# Side-chain edits at the interface of an antibody Fv with VapC

## The starting interface

The starting design is an antibody Fv modelled against a largely helical surface of the archaeal tRNA(fMet)-specific endonuclease VapC. All structures and effects on binding described here come from computation, not from experiment.

Target sequence: MRFVDSNVFVYHLAADPVYGKTAKSLLEKIERGERSATSTLVVTQVCSYLRWKGRQSVIPLFLSLLKQLTSLDKVETHILDFEEARDIQSELNLSWSMWDDIVIATQMKRLNLREIYSNDNDFDKIPWIKRIF

Starting design: VH: QITLKESGPTLVKPTQTLTLTCTVSGFSLTDHNVHWIRQPPGKALEWLGVISSYNVKLYNAAFMSRLTITKDNSKNQVVLTMNNMDPVDTATYYCARAELFEGYFDYWGQGTLVTVSS VL: DIQMTQSPSSLSASVGDRVTITCKASQDINKNLAWYQQKPGKAPKLLIYDASKRHTGVPDRFSGSGYGTDFTFTISSLQPEDIATYFCQQFNSFPFTFGQGTKLEIK

The two are predicted to dock like this:
């Protein structure tokens, strides 16, 4: 069971010329039934990106896609995720620029997930995470 | 060569169900969204709804109680079904393509005029 | 729903003239506006997207500008083949909505 990072959704929706094909392939595995998870933090990141790019009309389509991906669990973000992220940041001495990644790492730890679909190599700095892309 | 073409009946009686088929070529329905838009004679275009590359459907609230959009990726077909037709639904009906990230339509079908009269 | 108000509703101009059409949104749509050309009996053809970007193959004489609620479409030097009705469309929010159109004629 793998966690899905926001850039997978973004590259697919934007048909990124370099990464869009890979992102589409990963989402097709999930559509076919691969068990996976994402969190409401990732959902907010994608929606904020769409709004920042002036593509807010894509937001309803994205949210409906998430609902259709029934093998993709959409887990809540809890205040304790942020408290644990602070402790992990300190323990591993990670850059504050990685803050969202660290929060995702705490969510993965709480869910007992070790693998993430992501093009963000900052996850390579977190020892219990294997990044796949 | 990207094309879209609408086909179906040109005359429908009030209360009947309209079924229109949009046949596409030169692109995959798994990579693009298809929208339905209509134009009543002498009036502005009206957006009816969309079916996404992933089968996500959104309808204009004004029509959603009687509108269904479906597709068959292997046949390159998108189907509009509209129940309980009324003379005010007389219009030219278009299907149009959009990229996943976009809300404007880069390719349109030629349109089909549907007349609703008793 | 976001209303799109276009003006003028019709326009007569001579070949070579500069033509300006405006489109006003009932609320902020950022840059999410497109312009289409529709010739009699034909489907609309995309000219401008994101308020100011020309679609591939569209002649340089067609341009657009604006942000927020007020948008302008310009033909810098009118050609005989530009006889058509021109529409704006917002794609900021569903349902997508269109202006009533501006019918352009040559005097």
């Amino acid at each position: 069971m793998r966690f899905v990072d926001s850039n997978v959704f973004v590259y697919h929706l934007a048909a990124d010329p370099v990464y869009g094909k890979t992102a589409k392939s990963l989402l097709e595995k999930i559509e076919r039934g691969e068990r996976s998870a994402t969190s409401t933090l990732v959902v907010t990141q994608v929606c904020s990106y769409l709004r920042w790019k002036g593509r807010q009309s894509v937001i309803p389509l994205f949210l409906s896609l998430l609902k259709q991906l029934t093998s993709l669990d959409k887990v809540e973000t809890h205040i304790l995720d942020f408290e644990e992220a602070r402790d992990i940041q300190s323990e591993l001495n990670l850059s504050w620029s990685m803050w969202d990644d660290i929060v995702i790492a705490t969510q993965m730890k709480r869910l007992n997930l070790r693998e993430i679909y992501s093009n963000d190599n900052d996850f390579d700095k977190i020892p219990w995470i294997k990044r796949i892309f | 060569q990207i094309t879209l073409k609408e086909s179906g009946p040109t005359l429908v009686k009030p209360t009947q169900t309209l079924t229109l088929t949009c046949t596409v070529s030169g692109f995959s329905l798994t990579d693009h969204n298809v929208h339905w838009i209509r134009q009543p004679p002498g009036k502005a275009l009206e957006w009816l709804g969309v079916i996404s590359s992933y089968n996500v459907k959104l309808y204009n609230a004004a029509f959603m109680s009687r509108l269904t959009i479906t597709k068959d990726n292997s046949k390159n077909q998108v189907v509009l079904t509209m129940n309980n037709m009324d003379p005010v639904d007389t219009a030219t009906y278009y299907c149009a393509r959009a990229e996943l990230f976009e809300g404007y339509f880069d390719y349109w079908g030629q349109g089909t005029l549907v007349t609703v009269s008793s | 729903d976001i209303q799109m108000t276009q003006s003028p509703s019709s326009l007569s101009a001579s070949v070579g003239d500069r033509v300006t059409i405006t489109c006003k949104a009932s609320q902020d749509i950022n840059k999410n506006l497109a312009w289409y050309q529709q010739k009699p009996g034909k489907a609309p053809k995309l000219l401008i997207y994101d308020a100011s970007k020309r679609h591939t193959g569209v002649p340089d004489r067609f341009s657009g500008s604006g942000y927020g609620t007020d948008f302008t479409f310009t033909i810098s030097s009118l050609q005989p083949e530009d006889i058509a009705t021109y529409f704006c469309q917002q794609f900021n929010s569903f349902p997508f909505t269109f202006g009533q159109g501006t019918k352009l004629e040559i005097k």

Binder residues are marked HC (heavy chain) or LC (light chain), and unmarked residues belong to the target. Numbering runs sequentially along each chain and follows no antibody scheme.

In CDR-H2, HC Tyr54, HC Val56 and HC Leu58 cover a patch that includes target His12, Leu61 and Leu65. CDR-H3 sets HC Leu100 against His12 and HC Phe101 against Leu13 and its surroundings. HC Glu102 and LC Asp50 both form salt bridges with target Arg55, while HC Asp31 pairs with Lys24. CDR-L3 lies along target Gln56 and Ser57. Each design below is made from the best one so far, called the working design, and is compared with it.

## The heavy-chain loops and CDR-L1

All told, the HC Tyr54Ile variant is predicted to bind the target far more weakly. The tyrosine rests against target His12, Glu31 and Leu65, and its backbone hydrogen-bonds to Gln68. With isoleucine, the Fv cannot be placed reliably, so there are no new contacts to read. A side chain that branches next to the backbone may fit this site poorly.

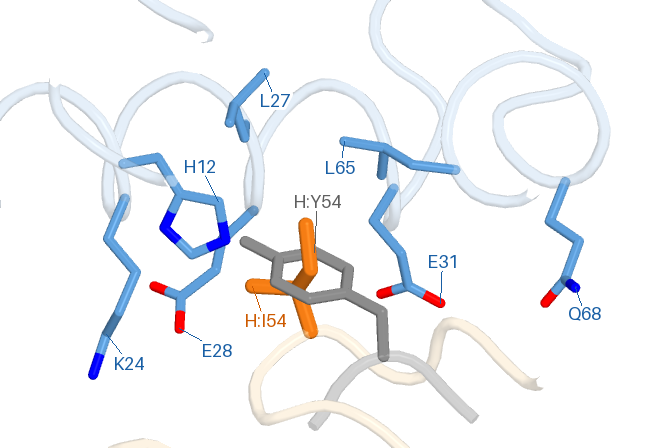
HC Tyr54Ile, with the old side chain in gray, the new one in orange, and target residues including His12, Glu31, Leu65 and Gln68 in blue. Dashes in these pictures mark polar contacts in a single prediction; the text counts only contacts that most of the models share.

Binding is next modelled for LC Asn32Ser, which neither helps nor hurts appreciably. Serine keeps the hydrogen bond to the backbone of target Gly54 and exchanges one with Arg55 for one with Gln56, while HC Leu100 gains contact with Leu13. The trade appears to be about even, and the asparagine stays.

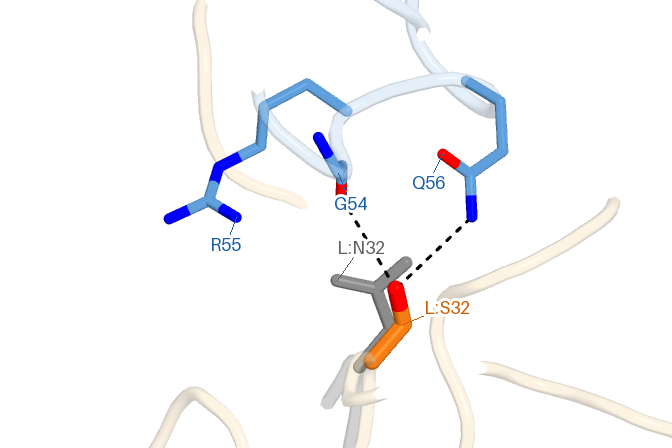
LC Asn32Ser beside target Gly54, Arg55 and Gln56.

It seems that HC Leu100His, when placed in the working design, is highly unfavorable to predicted binding. Leucine lies against target His12, whereas the histidine variant yields no trustworthy model of the complex. A polar, rigid ring may be a poor substitute for an aliphatic contact here.

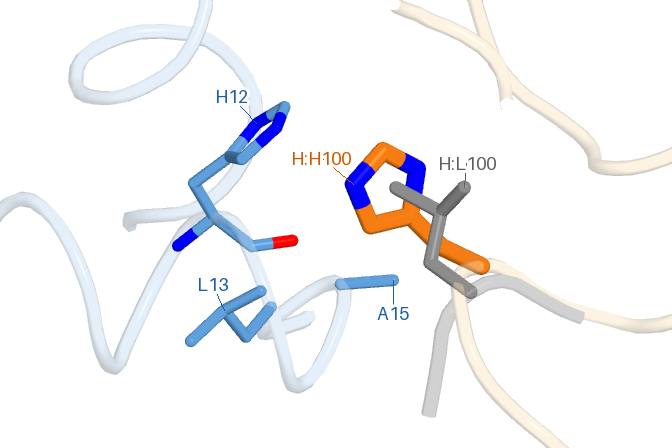
HC Leu100His with target His12, Leu13 and Ala15.

For this binder, combining HC Val56Ile with HC Glu102Trp is expected to hinder binding severely. Beforehand, the valine touches target Leu61, Ser64 and Leu65, and the glutamate pairs with Arg55. Afterwards, the placement of the Fv is uncertain. Both edits add bulk and could crowd the interface, but their effects cannot be separated. The starting design remains the working design.

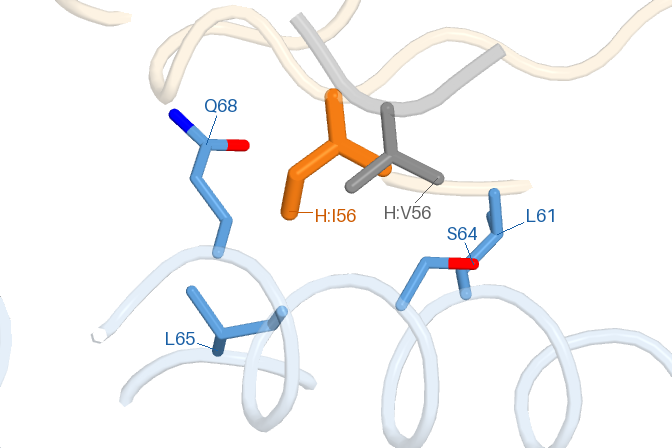
HC Val56Ile among target Leu61, Ser64, Leu65 and Gln68.

## CDR-H3 and the surface around target Ser57 and Leu61

Overall, the HC Phe101Leu variant binds more strongly in the prediction. Phenylalanine contacts target Leu13, Ala14, Tyr49, Leu50, Lys53 and Arg55, and its backbone hydrogen-bonds to Leu13 and Arg55. Leucine retains only the packing and backbone bond with Arg55, so the contacts do not explain the gain. One possibility is that the smaller side chain sits with less strain. The edit enters the working design.

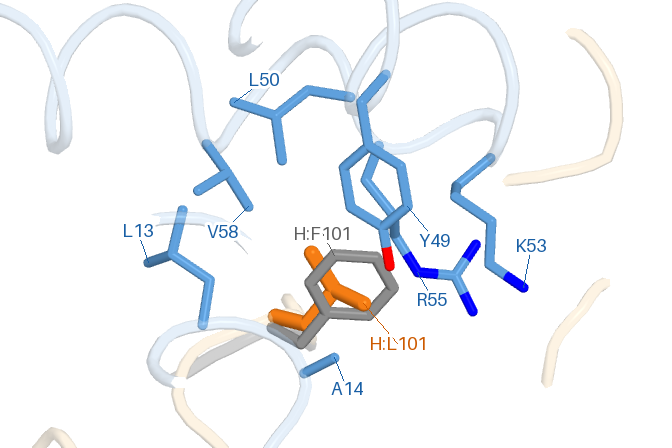
HC Phe101Leu with target residues including Leu13, Ala14, Tyr49 and Arg55.

Binding is then computed for HC Gly103Phe, which hurts it greatly. Glycine has no consistent contact with the target, and the new ring reaches Ser57, Val58 and Leu61. However, HC Leu101 shifts its packing from Arg55 to Leu13 and Val58, LC Phe91 loses its backbone hydrogen bond to Ser57, and LC Phe94 leaves Leu61. The ring probably makes its own contacts by displacing those of its neighbors, and glycine is kept.

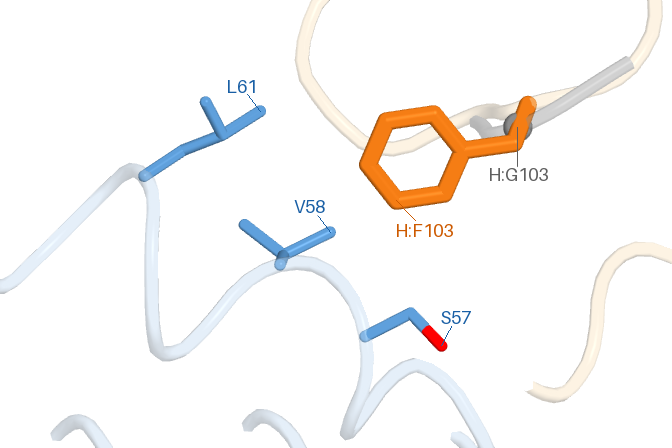
HC Gly103Phe next to target Ser57, Val58 and Leu61.

Placed in the working design, HC Leu58Asp appears very unfavorable to modelled binding. The leucine meets target Leu61, and no dependable bound arrangement emerges with aspartate. A likely reason is that a short, charged side chain gives up the hydrophobic contact and is costly to strip of water beside a leucine.

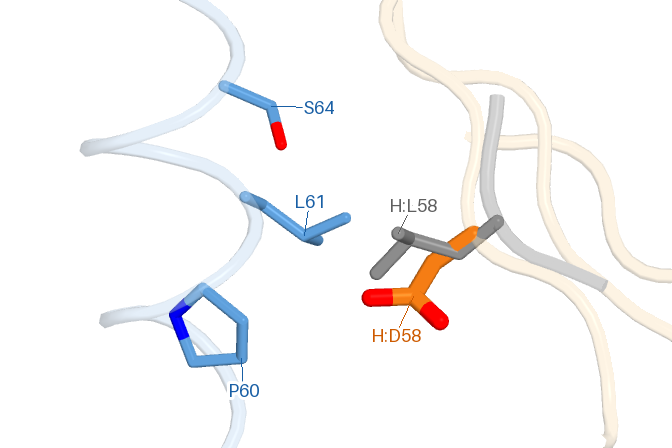
HC Leu58Asp near target Pro60, Leu61 and Ser64.

In this Fv, LC Phe96Leu is predicted to hinder binding. The phenylalanine ring rests on target Ser57, whereas leucine makes no lasting contact with the target. A new contact between HC Val56 and Gln68 does not make up the difference. The position seems to need the size of the phenyl ring, which is retained.

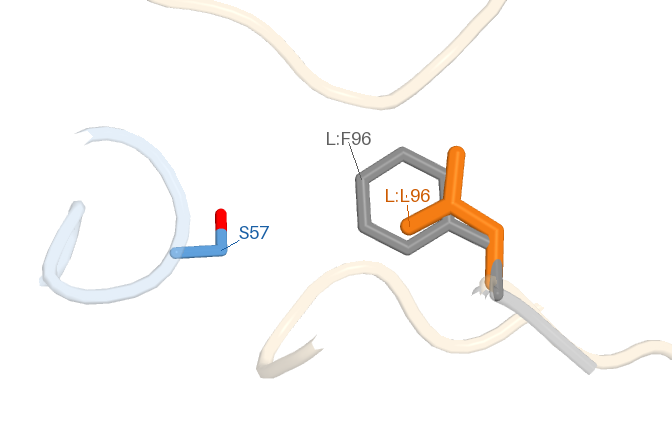
LC Phe96Leu and target Ser57.

## Polar contacts at target Arg55 and Gln56

On balance, the HC Glu102Asn variant is expected to bind the target more strongly. The salt bridge to target Arg55 becomes a hydrogen bond, and LC Phe94 gains contact with Pro60. Because Arg55 already has an acidic partner in LC Asp50, a neutral amide may serve it without the cost of gathering two negative charges in one place. The edit joins HC Phe101Leu in the working design.

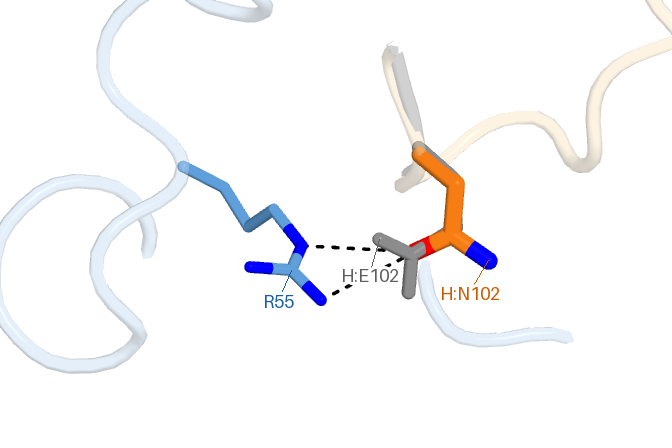
HC Glu102Asn and target Arg55.

Modelling LC Asn92His leaves binding about where it is. Asparagine hydrogen-bonds to target Gln56. Histidine does so too, and also packs against that residue and bonds to it through the binder backbone. These additions bring no clear computed benefit, and the edit is not adopted.

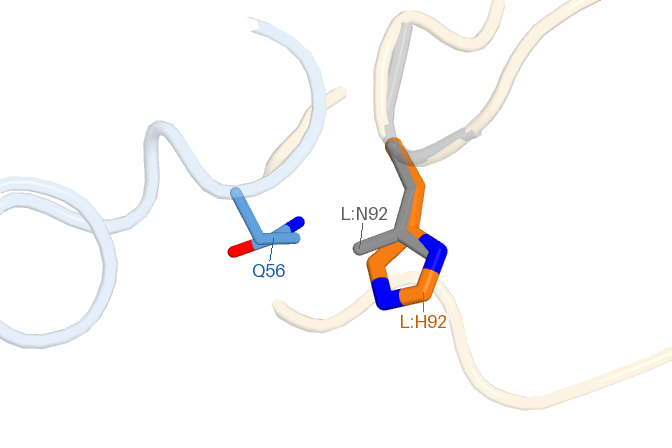
LC Asn92His beside target Gln56.

It seems that LC Asn92Asp and LC Phe96His, introduced together, are unfavorable to predicted binding. Aspartate preserves the hydrogen bond to target Gln56, but histidine only grazes Ser57, where phenylalanine packs, and LC Phe94 loses Pro60. The weakened Ser57 contact recalls LC Phe96Leu, although the added charge may also contribute. Neither edit is kept.

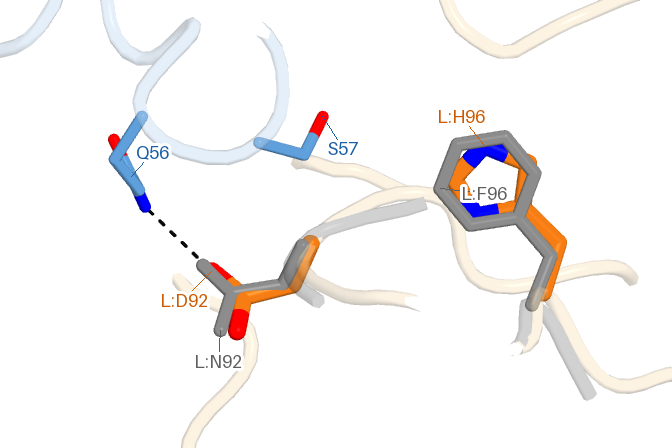
LC Asn92Asp and LC Phe96His with target Gln56 and Ser57.

## The patch from target His12 to Gln68, and the CDR-L1 edge

For this binder, HC Val56Glu is computed to hinder binding sharply. Glutamate hydrogen-bonds to target Ser64 and Gln68 and still touches Ser64, but gives up the valine's contacts with Leu61 and Leu65. LC Phe94 also loses Pro60. A long, charged side chain beside these leucines probably costs more than its hydrogen bonds return.

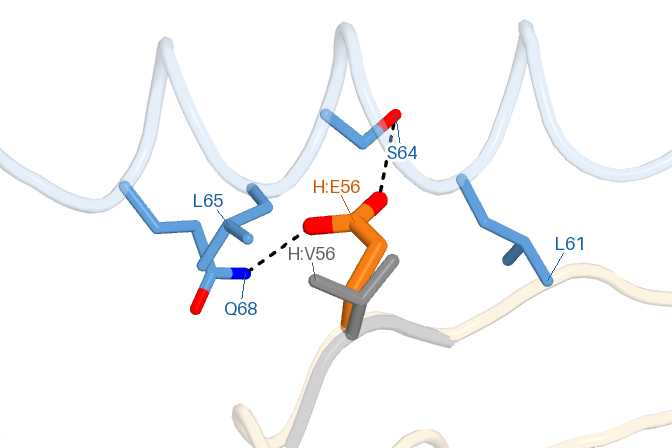
HC Val56Glu with target Leu61, Ser64, Leu65 and Gln68.

All told, the variant carrying HC Tyr54Met and LC Asn30Glu is predicted to bind more strongly. Methionine keeps the tyrosine's contacts with target His12, Glu31, Leu65 and Gln68 and also reaches Leu27, plausibly because its unbranched chain can follow the surface. On the light chain, an asparagine that only brushes Gln56 gives way to a glutamate that hydrogen-bonds to it and forms a salt bridge with Arg51. HC Leu101 also picks up Leu13. Either edit or both could account for the gain, and both pass into the working design.

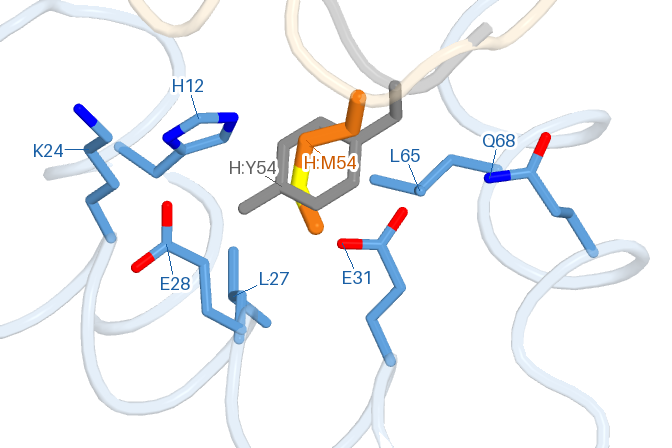
HC Tyr54Met among target residues including His12, Leu27, Glu31, Leu65 and Gln68.

Binding is modelled for HC Val56Asn, which makes little difference either way. Asparagine keeps the valine's contacts with target Ser64 and Leu65, replaces packing on Leu61 with a hydrogen bond to its backbone, and bonds to Ser64. It also touches Gln68 and bonds to it through the binder backbone. Nearby, HC Met54 reaches Glu28 and the HC Lys57 backbone bonds to Ser64, while HC Leu101 loses Leu13. The contrast with glutamate suggests that this site tolerates polarity in a compact, uncharged side chain. Valine stays in place.

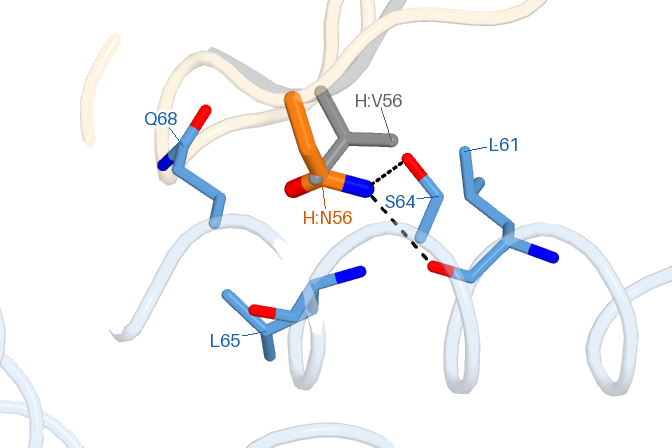
HC Val56Asn with target Leu61, Ser64, Leu65 and Gln68.

When placed in the working design, HC Leu100Asn appears unfavorable to computed binding. Leucine here lies against target His12 and Leu13, whereas asparagine only skims Leu13, Ala14 and Ala15. A new hydrogen bond from the HC Thr30 backbone to Lys24 does not compensate. Together with the histidine result, this points to a need for nonpolar packing at the position, and leucine is retained.

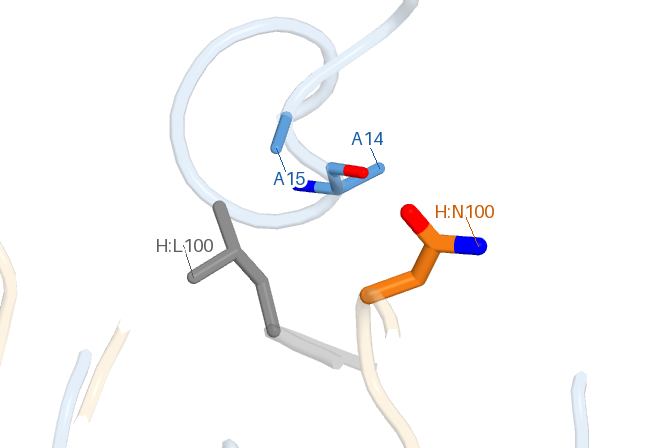
HC Leu100Asn near target Ala14 and Ala15, with the previous binder superimposed on the new pose.

## The interface as a whole

The best design carries HC Tyr54Met, HC Phe101Leu, HC Glu102Asn and LC Asn30Glu. Its predicted binding is far better than that of the starting design, and its interface is modelled with confidence.

Final design: VH: QITLKESGPTLVKPTQTLTLTCTVSGFSLTDHNVHWIRQPPGKALEWLGVISSMNVKLYNAAFMSRLTITKDNSKNQVVLTMNNMDPVDTATYYCARAELLNGYFDYWGQGTLVTVSS VL: DIQMTQSPSSLSASVGDRVTITCKASQDIEKNLAWYQQKPGKAPKLLIYDASKRHTGVPDRFSGSGYGTDFTFTISSLQPEDIATYFCQQFNSFPFTFGQGTKLEIK

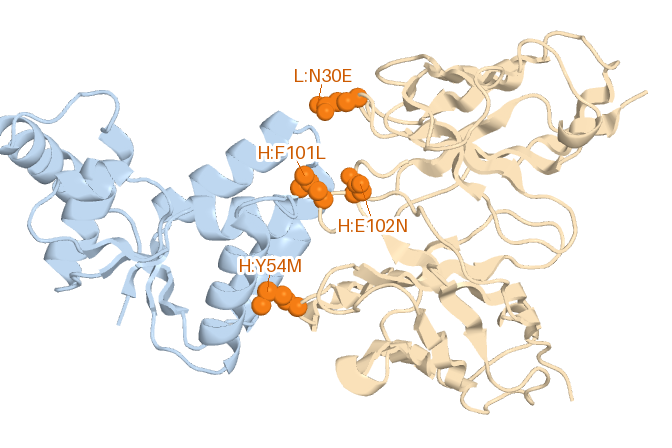
The whole final complex, with the target in pale blue, the binder in pale orange and the side chains that differ from the start as orange spheres.

The predictions favor mostly aliphatic side chains over the target's hydrophobic surface. HC Met54 spans His12, Leu27 and Leu65, HC Val56 and HC Leu58 cover Leu61, and HC Leu100 and HC Leu101 meet the stretch from His12 to Ala14. Leucine is preferred to phenylalanine at HC 101, and HC 56 accepts asparagine about as well as valine. At LC 96, against Ser57, phenylalanine is the preferred residue among those tried.

On the polar side, the favored arrangement gives target Arg55 a neutral partner in HC Asn102 alongside the acidic LC Asp50. It also places a hydrogen-bonding side chain at LC 92 for Gln56. Acids at HC 31 and LC 30 face Lys24 and Arg51, although neither is tested alone.

The predictions argue against isoleucine at HC 54, acidic residues at HC 56 or HC 58, polar residues at HC 100, and a bulky ring in place of HC Gly103. Enlarging HC 56 and HC 102 together is also disfavored. New contacts do not by themselves improve predicted binding, so an edit is best judged also by the packing it removes and the neighbors it displaces.